User: The target is aminoglycoside N(6')-acetyltransferase type 1 from Clostridium.

Target sequence: MEFSKSLQEYSFERVNQETINSLVDLELELWPDNERESLLRDTFVLLDNSDNNIFLVCRKSNQNVGFIHVSLRHDYVEGADFSPTGFIEGIYVEESFRGIGIARKLVECGEVWCREKGCRQLASDIELNNKGSFDFHNSIGFEETNRIICFLKNI

Starting minibinder: MRAIPADLLRRYQEQAIMRLARNNERLRDAGLTLEEAKEVIDEDDPEVQAYVRLYAFRAQGAAIRV

Predicted complex (target, then binder):
Amino acid sequence: MEFSKSLQEYSFERVNQETINSLVDLELELWPDNERESLLRDTFVLLDNSDNNIFLVCRKSNQNVGFIHVSLRHDYVEGADFSPTGFIEGIYVEESFRGIGIARKLVECGEVWCREKGCRQLASDIELNNKGSFDFHNSIGFEETNRIICFLKNI
Amino acid sequence: MRAIPADLLRRYQEQAIMRLARNNERLRDAGLTLEEAKEVIDEDDPEVQAYVRLYAFRAQGAAIRV
Repeated sequence: MEFSKSLQEYSFERVNQETINSLVDLELELWPDNERESLLRDTFVLLDNSDNNIFLVCRKSNQNVGFIHVSLRHDYVEGADFSPTGFIEGIYVEESFRGIGIARKLVECGEVWCREKGCRQLASDIELNNKGSFDFHNSIGFEETNRIICFLKNI
Repeated sequence: MRAIPADLLRRYQEQAIMRLARNNERLRDAGLTLEEAKEVIDEDDPEVQAYVRLYAFRAQGAAIRV
């Protein structure tokens, strides 16, 4: 595994059945309202479908500091011109490890996998109030395609 | 995880069923409608359940924190 000089102390590894628990720990930090057993079971099932899912973990020494889940989507993806389209299902980096390029490297690894699967585009989406994620996507080459404003009236 | 309202659960299940139908090459080539896909993919399938929960987690926000 290769990474920039600034990330020499970090490894970026595909998750497998033997390393799944290190990934689930990070997923629980991203989605803390989840139960560990359910998340482990779901992650195991998705990971087993390796033709359509990849999970990568970033480690510093023995510490798991970030992960990405990229999938293939064969259906409509907003703004996409080609199918299948890679899609970032989740990405998380521990707060104290942000700002040094870990998330960019995780996405780059996901892109390599997507190209191996025949994808020509990688897509993502965010909630409008997530400014940090908005800035991140712009900084690494994503282009905004569309926004949705939802209205609701109680009657 | 909090309980998913019944109408939302059904929508997530239908989305997940179609996702599985498109992820599988043979089913994708068949071009199944939702009703056809529901005949061959059970809503209790573990992979359907995994996608339903993923959709619910993503709807809670913060799928990306970097």

All structures and binding effects here are computed, not measured.

What happens when binder Met1 and Glu47 both become Asp?

Advisor: The pair is predicted to weaken binding. Position 1 trades a backbone hydrogen bond with target Asp33 for bonds to Glu35 and Ser38. In the binder's fourth helix, the shorter Asp47 still touches target Val45 but loses the hydrogen bond to Asn49. The starting design stays.

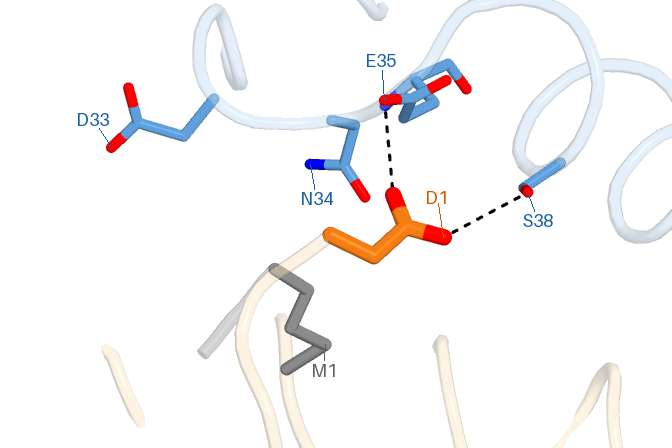
Met1 to Asp beside target Asp33, Glu35 and Ser38, with the old side chain gray, the new orange and target residues blue. The close-ups each come from a single predicted structure, whose polar contacts are dashed; some don't hold up in repeat predictions, and the text doesn't count them.

User: What about Asn23 to Gln, Leu54 to Arg and Val66 to Asp?

Advisor: This variant is far inferior by the score and cannot be placed reliably. Binder Val66 had nestled among target Ile91, Tyr92, Val93, Ala103 and Phe136. A charge there is plausibly costly, though the other mutations may contribute.

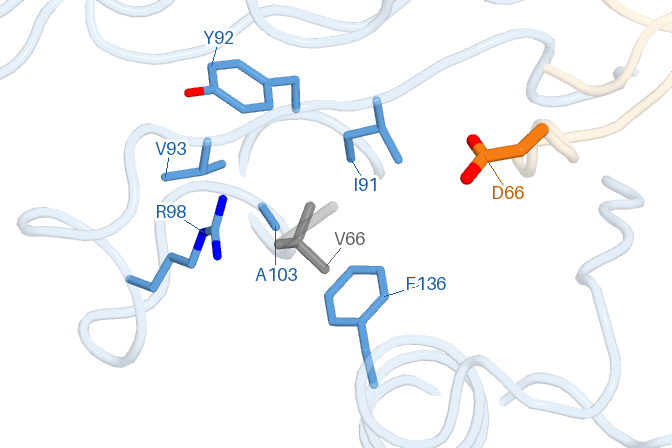
Val66 to Asp, overlaid on the earlier pose near target Ile91, Val93 and Phe136.

User: And Ala50 to Gly, Leu54 to Tyr and Arg58 to Ile?

Advisor: They are computed to be strongly unfavorable, leaving the pose uncertain. Isoleucine cannot replace Arg58's salt bridges to target Glu89 and Asp125, glycine may loosen the fourth helix, and tyrosine may crowd target Glu89.

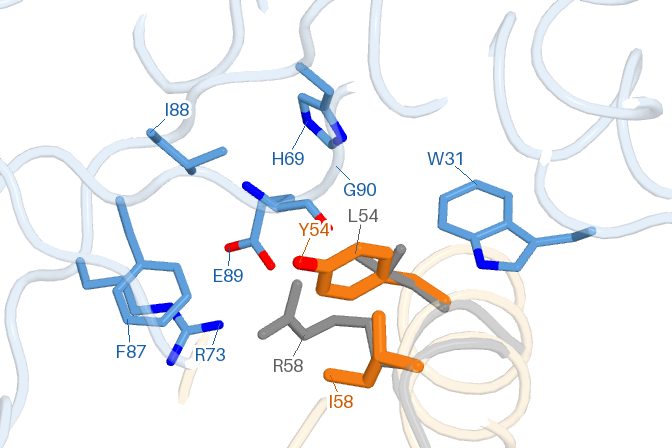
Arg58 to Ile and Leu54 to Tyr, overlaid on the earlier pose near target His69 and Glu89.

User: What does Asn23 to Asp do?

Advisor: It is predicted to strengthen binding and is carried forward. This first-helix residue keeps its contacts with target Asn52 and adds a hydrogen bond to Asn49, perhaps because a carboxylate is a stronger acceptor. Binder Arg53 also gains contact with target Leu39.

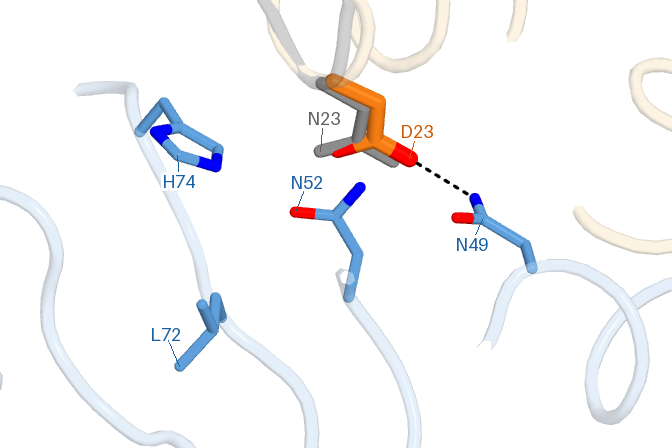
Asn23 to Asp beside target Asn49, Asn52 and His74.

User: Next, binder Asp42 to Ser, Glu47 to Leu and Arg65 to Lys?

Advisor: This variant is superior by the score and becomes the best design so far. Leu47 lies against target Val45 and Asn49, replacing a hydrogen bond with packing. In the binder's tail, Lys65 keeps the backbone bonds to target Ile91 and Val93 without arginine's close approach to target Arg98, possibly easing repulsion. Position 42 makes no lasting contact either way. No mutation can be credited separately.

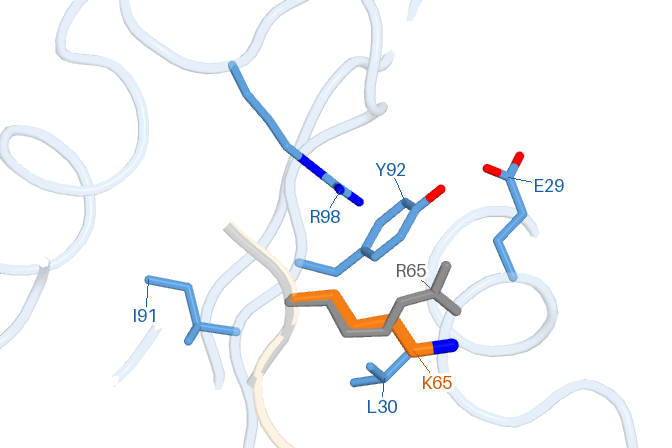
Arg65 to Lys near target Leu30, Tyr92 and Arg98.

User: How about Arg19 to Gln, Gly61 to Ala and Ala62 to Gly?

Advisor: Predicted binding is essentially unchanged, so these are not kept. Position 19 gives up its salt bridge to target Glu89 and hydrogen bond to Ser71, bonding instead to Leu72's backbone. Binder Gly62 adds a backbone bond to target Glu127. Gains and losses may cancel.

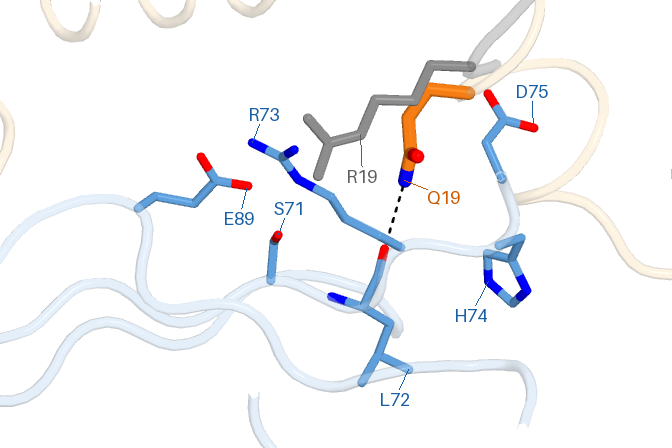
Arg19 to Gln near target Ser71, Leu72 and Glu89.

User: Arg28 to His, Pro46 to Tyr and Lys65 to Glu?

Advisor: The combination is computed to be unfavorable. His28 loses arginine's hydrogen bond and packing with target His74, while Tyr46 touches target Val45 as proline did. Glu65 gains a salt bridge to target Arg98, apparently too little to compensate.

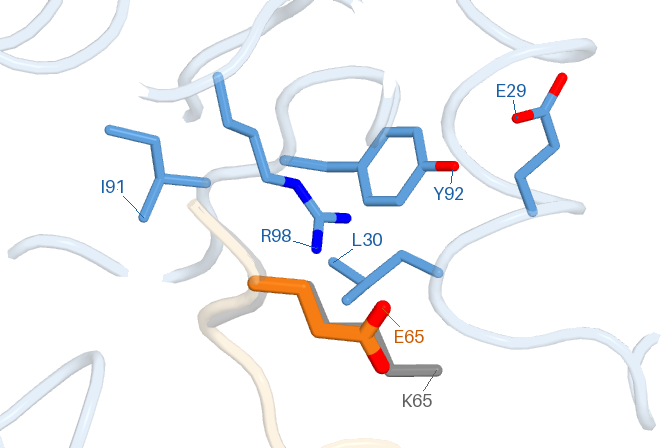
Lys65 to Glu near target Tyr92 and Arg98.

User: What of Leu54 to His with Val66 to Tyr?

Advisor: They are predicted to weaken binding greatly. His54 adds a hydrogen bond to target Glu89, but Tyr66 loses valine's contacts with target Ile91 and Tyr92, reaching Gly132 and Ser133 instead. Binder Ile64 also loses its backbone bond to target Asn130, suggesting that the large ring displaces the tail.

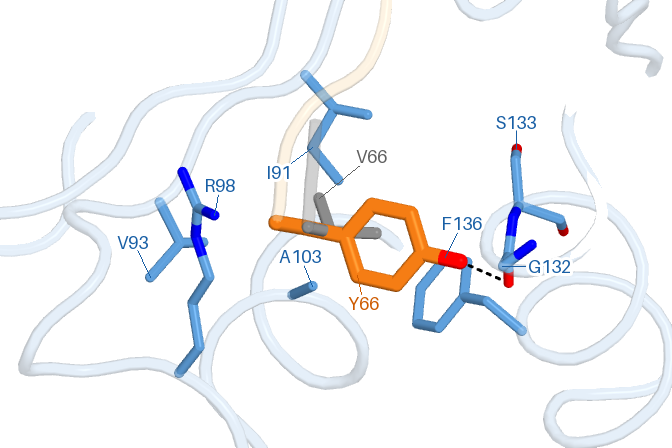
Val66 to Tyr among target Ile91, Gly132, Ser133 and Phe136.

User: And Tyr51 to Ser with Phe57 to His?

Advisor: The variant is about level by the score and is not adopted. Ser51 loses tyrosine's contacts with target Leu46 and Asn53. His57 stays against target Trp31 and Asn34 and adds a hydrogen bond to the latter, which may offset that loss.

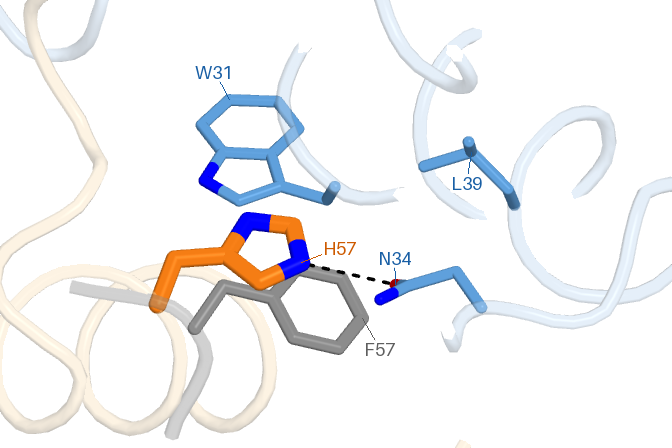
Phe57 to His beside target Trp31, Asn34 and Leu39.

User: Asp23 to Ala, Arg28 to Leu and Gly61 to Leu?

Advisor: This set is computed to be highly unfavorable. Binder Asp23 and Arg28 both hydrogen-bond to target His74 in the best design so far, and neither nonpolar replacement does. Those losses probably outweigh Leu61's new packing against target Trp31.

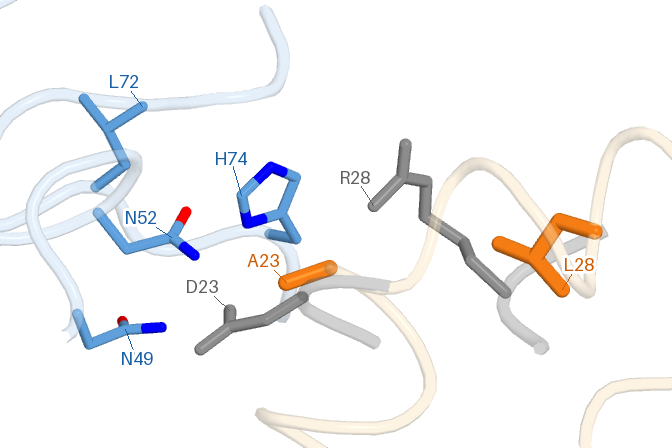
Asp23 to Ala and Arg28 to Leu near target Asn52 and His74.

User: What about Tyr55 to Phe and Ala63 to Phe?

Advisor: Together they are predicted to strengthen binding, and both are kept. Phe63 retains the backbone bond to target Ile91 and adds packing against Asp125. Position 55 has no persistent target contact before or after, though it could act through the binder's fold.

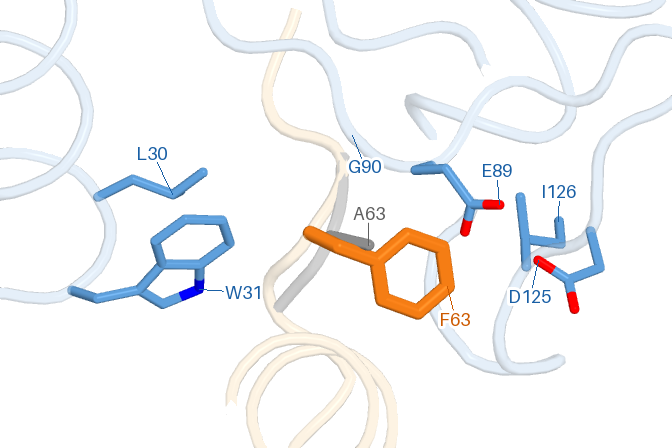
Ala63 to Phe near target Trp31 and Asp125.

User: Then Arg19 to Asn with Leu54 to Tyr?

Advisor: By the score it is far inferior, and no dependable pose emerges. Binder Leu54 had fitted against target His69 and Glu89, with binder Arg19 bridging to that same glutamate. Both variants containing Tyr54 fare badly, suggesting limited room, but neither isolates it.

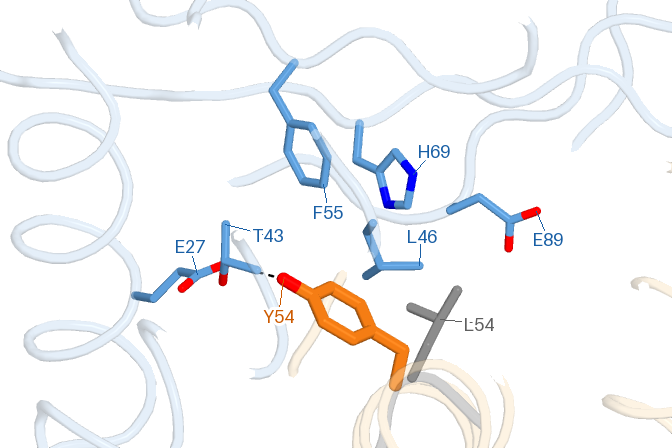
Leu54 to Tyr near target Leu46, His69 and Glu89.

User: Arg19 to Tyr, Phe57 to Met and Phe63 to Ala?

Advisor: These are predicted to weaken binding sharply. Tyr19 contacts target Arg73 and Asp75, abandoning arginine's bonds to Ser71 and Glu89. Met57 keeps phenylalanine's packing partners, while Ala63 loses contact with target Asp125.

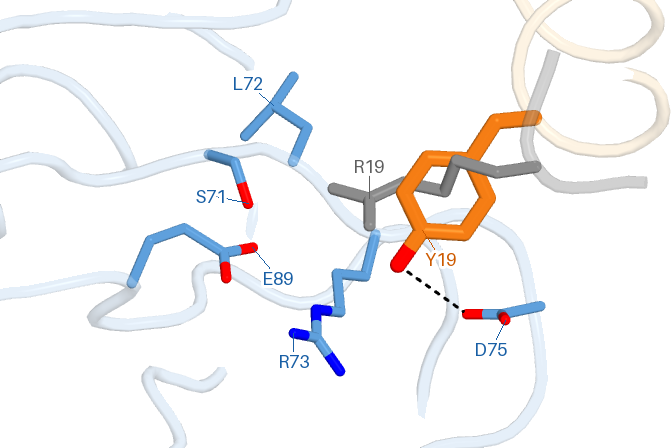
Arg19 to Tyr near target Arg73, Asp75 and Glu89.

User: And Phe57 to Met, Ala62 to Gly and Phe63 to Ala?

Advisor: This combination is computed to be favorable and becomes the best design so far. Met57 keeps the packing against target Trp31, Asn34 and Leu39 and adds a backbone bond to Trp31. Position 62 switches its backbone bond from target Trp31 to Glu127, and Ala63 touches target Trp31 instead of Asp125. The previous variant shares two of these mutations, so the difference lies in keeping Arg19, adding Gly62, or both.

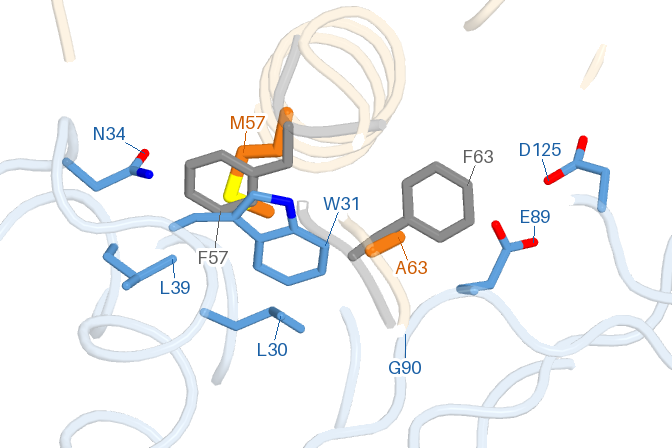
Phe63 to Ala and Phe57 to Met around target Trp31, Leu39 and Asp125.

User: How do Arg19 to Lys, Ala50 to Leu and Tyr51 to Lys fare?

Advisor: They are far inferior by the score, with no trustworthy placement. Binder Ala50 had sat against target Asp42, Val45 and Leu46, where leucine may be too large. Lysine also removes the Tyr51 ring that covered target Leu46. The cause remains uncertain.

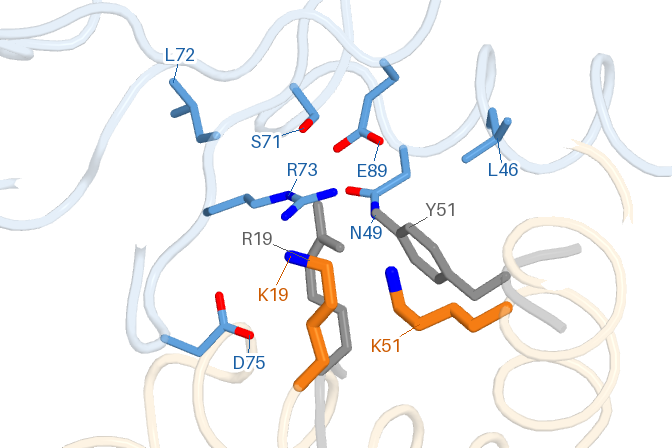
Arg19 to Lys and Tyr51 to Lys near target Leu46, Ser71 and Glu89.

User: Pro46 to His and Arg53 to Val?

Advisor: The pair is predicted to weaken binding. His46 preserves contact with target Val45. Val53 still touches target Asp42 but loses arginine's salt bridge to it and hydrogen bonds to Asn34 and Ser38, the likelier cost.

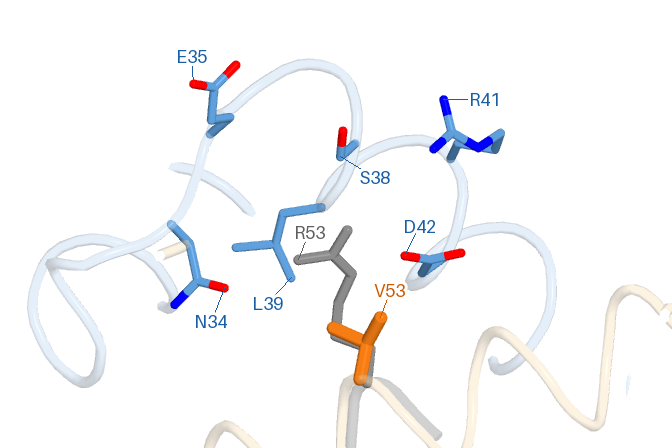
Arg53 to Val near target Asn34, Ser38 and Asp42.

User: What about Arg22 to Leu, Arg53 to Phe and Gln60 to Phe?

Advisor: The result is computed to be unfavorable. Leu22 and Phe53 still touch target Asp75 and Asp42, respectively, but both salt bridges disappear, and Phe60 finds no stable partner. Packing seems a poor substitute for charge pairing here.

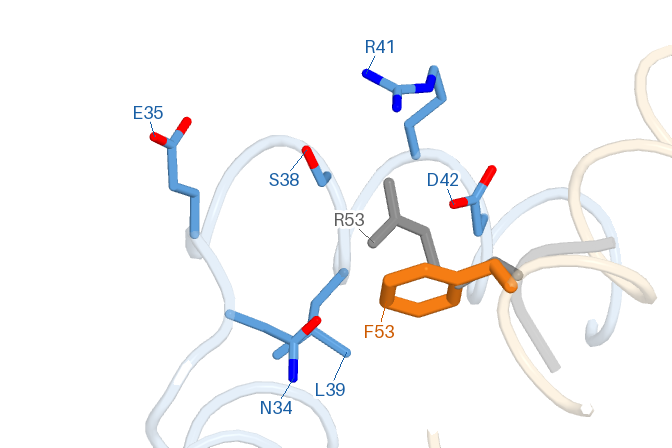
Arg53 to Phe near target Asn34, Leu39 and Asp42.

User: And Arg28 to Met with Lys65 to Phe?

Advisor: This variant is inferior by the score. Phe65 reproduces lysine's contacts, including packing against target Leu30 and Tyr92. Met28 loses hold of target His74, a plausible cause shared by the other Arg28 replacements.

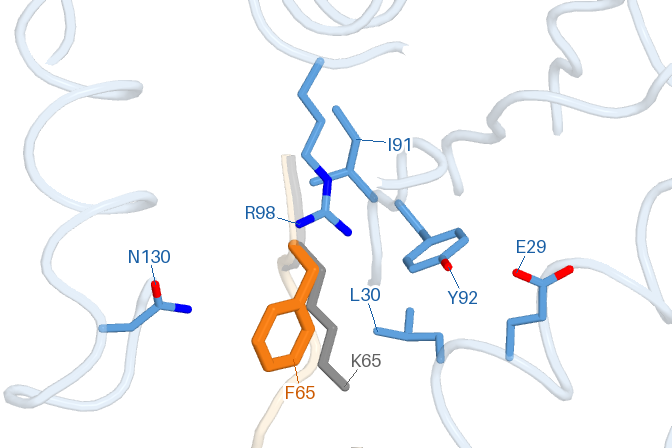
Lys65 to Phe near target Leu30, Tyr92 and Arg98.

User: Which design is best overall, and what does this target want?

Advisor: The best design is: MRAIPADLLRRYQEQAIMRLARDNERLRDAGLTLEEAKEVISEDDPLVQAYVRLFAMRAQGGAIKV

It is far superior to the start by the score and carries Asn23 to Asp, Asp42 to Ser, Glu47 to Leu, Tyr55 to Phe, Phe57 to Met, Ala62 to Gly and Arg65 to Lys.

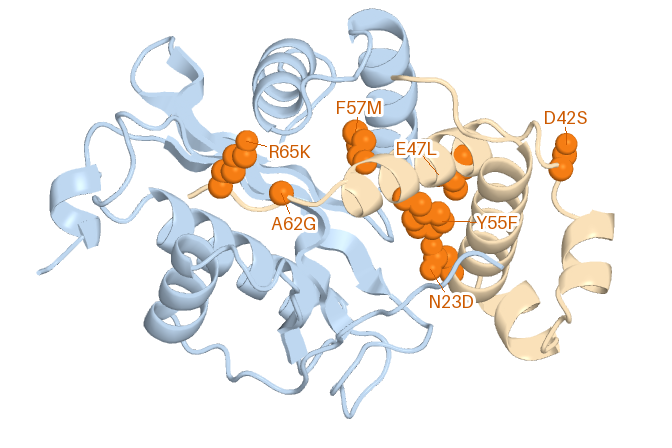
The final complex, with the target pale blue, the binder pale orange and side chains differing from the start as orange spheres.

The predictions favor hydrogen-bonding side chains at binder positions 23 and 28, facing target His74, and arginines at 22, 53 and 58, facing target Asp75, Asp42 and Glu89. Binder Arg19 also pairs with target Glu89, although one variant tolerates glutamine there. Along the fourth helix, they favor nonpolar Leu47, small Ala50, medium-sized Leu54 and a residue such as Met57 that lies against target Trp31. The tail should pair its backbone with target Ile91 and Val93 and pack through hydrophobic Ile64 and Val66.

They disfavor charge or bulk at binder positions 54 and 66, nonpolar replacements for Arg53, and losing the bonds to target His74. These warnings are inferences, since each comes from mutations made in combination.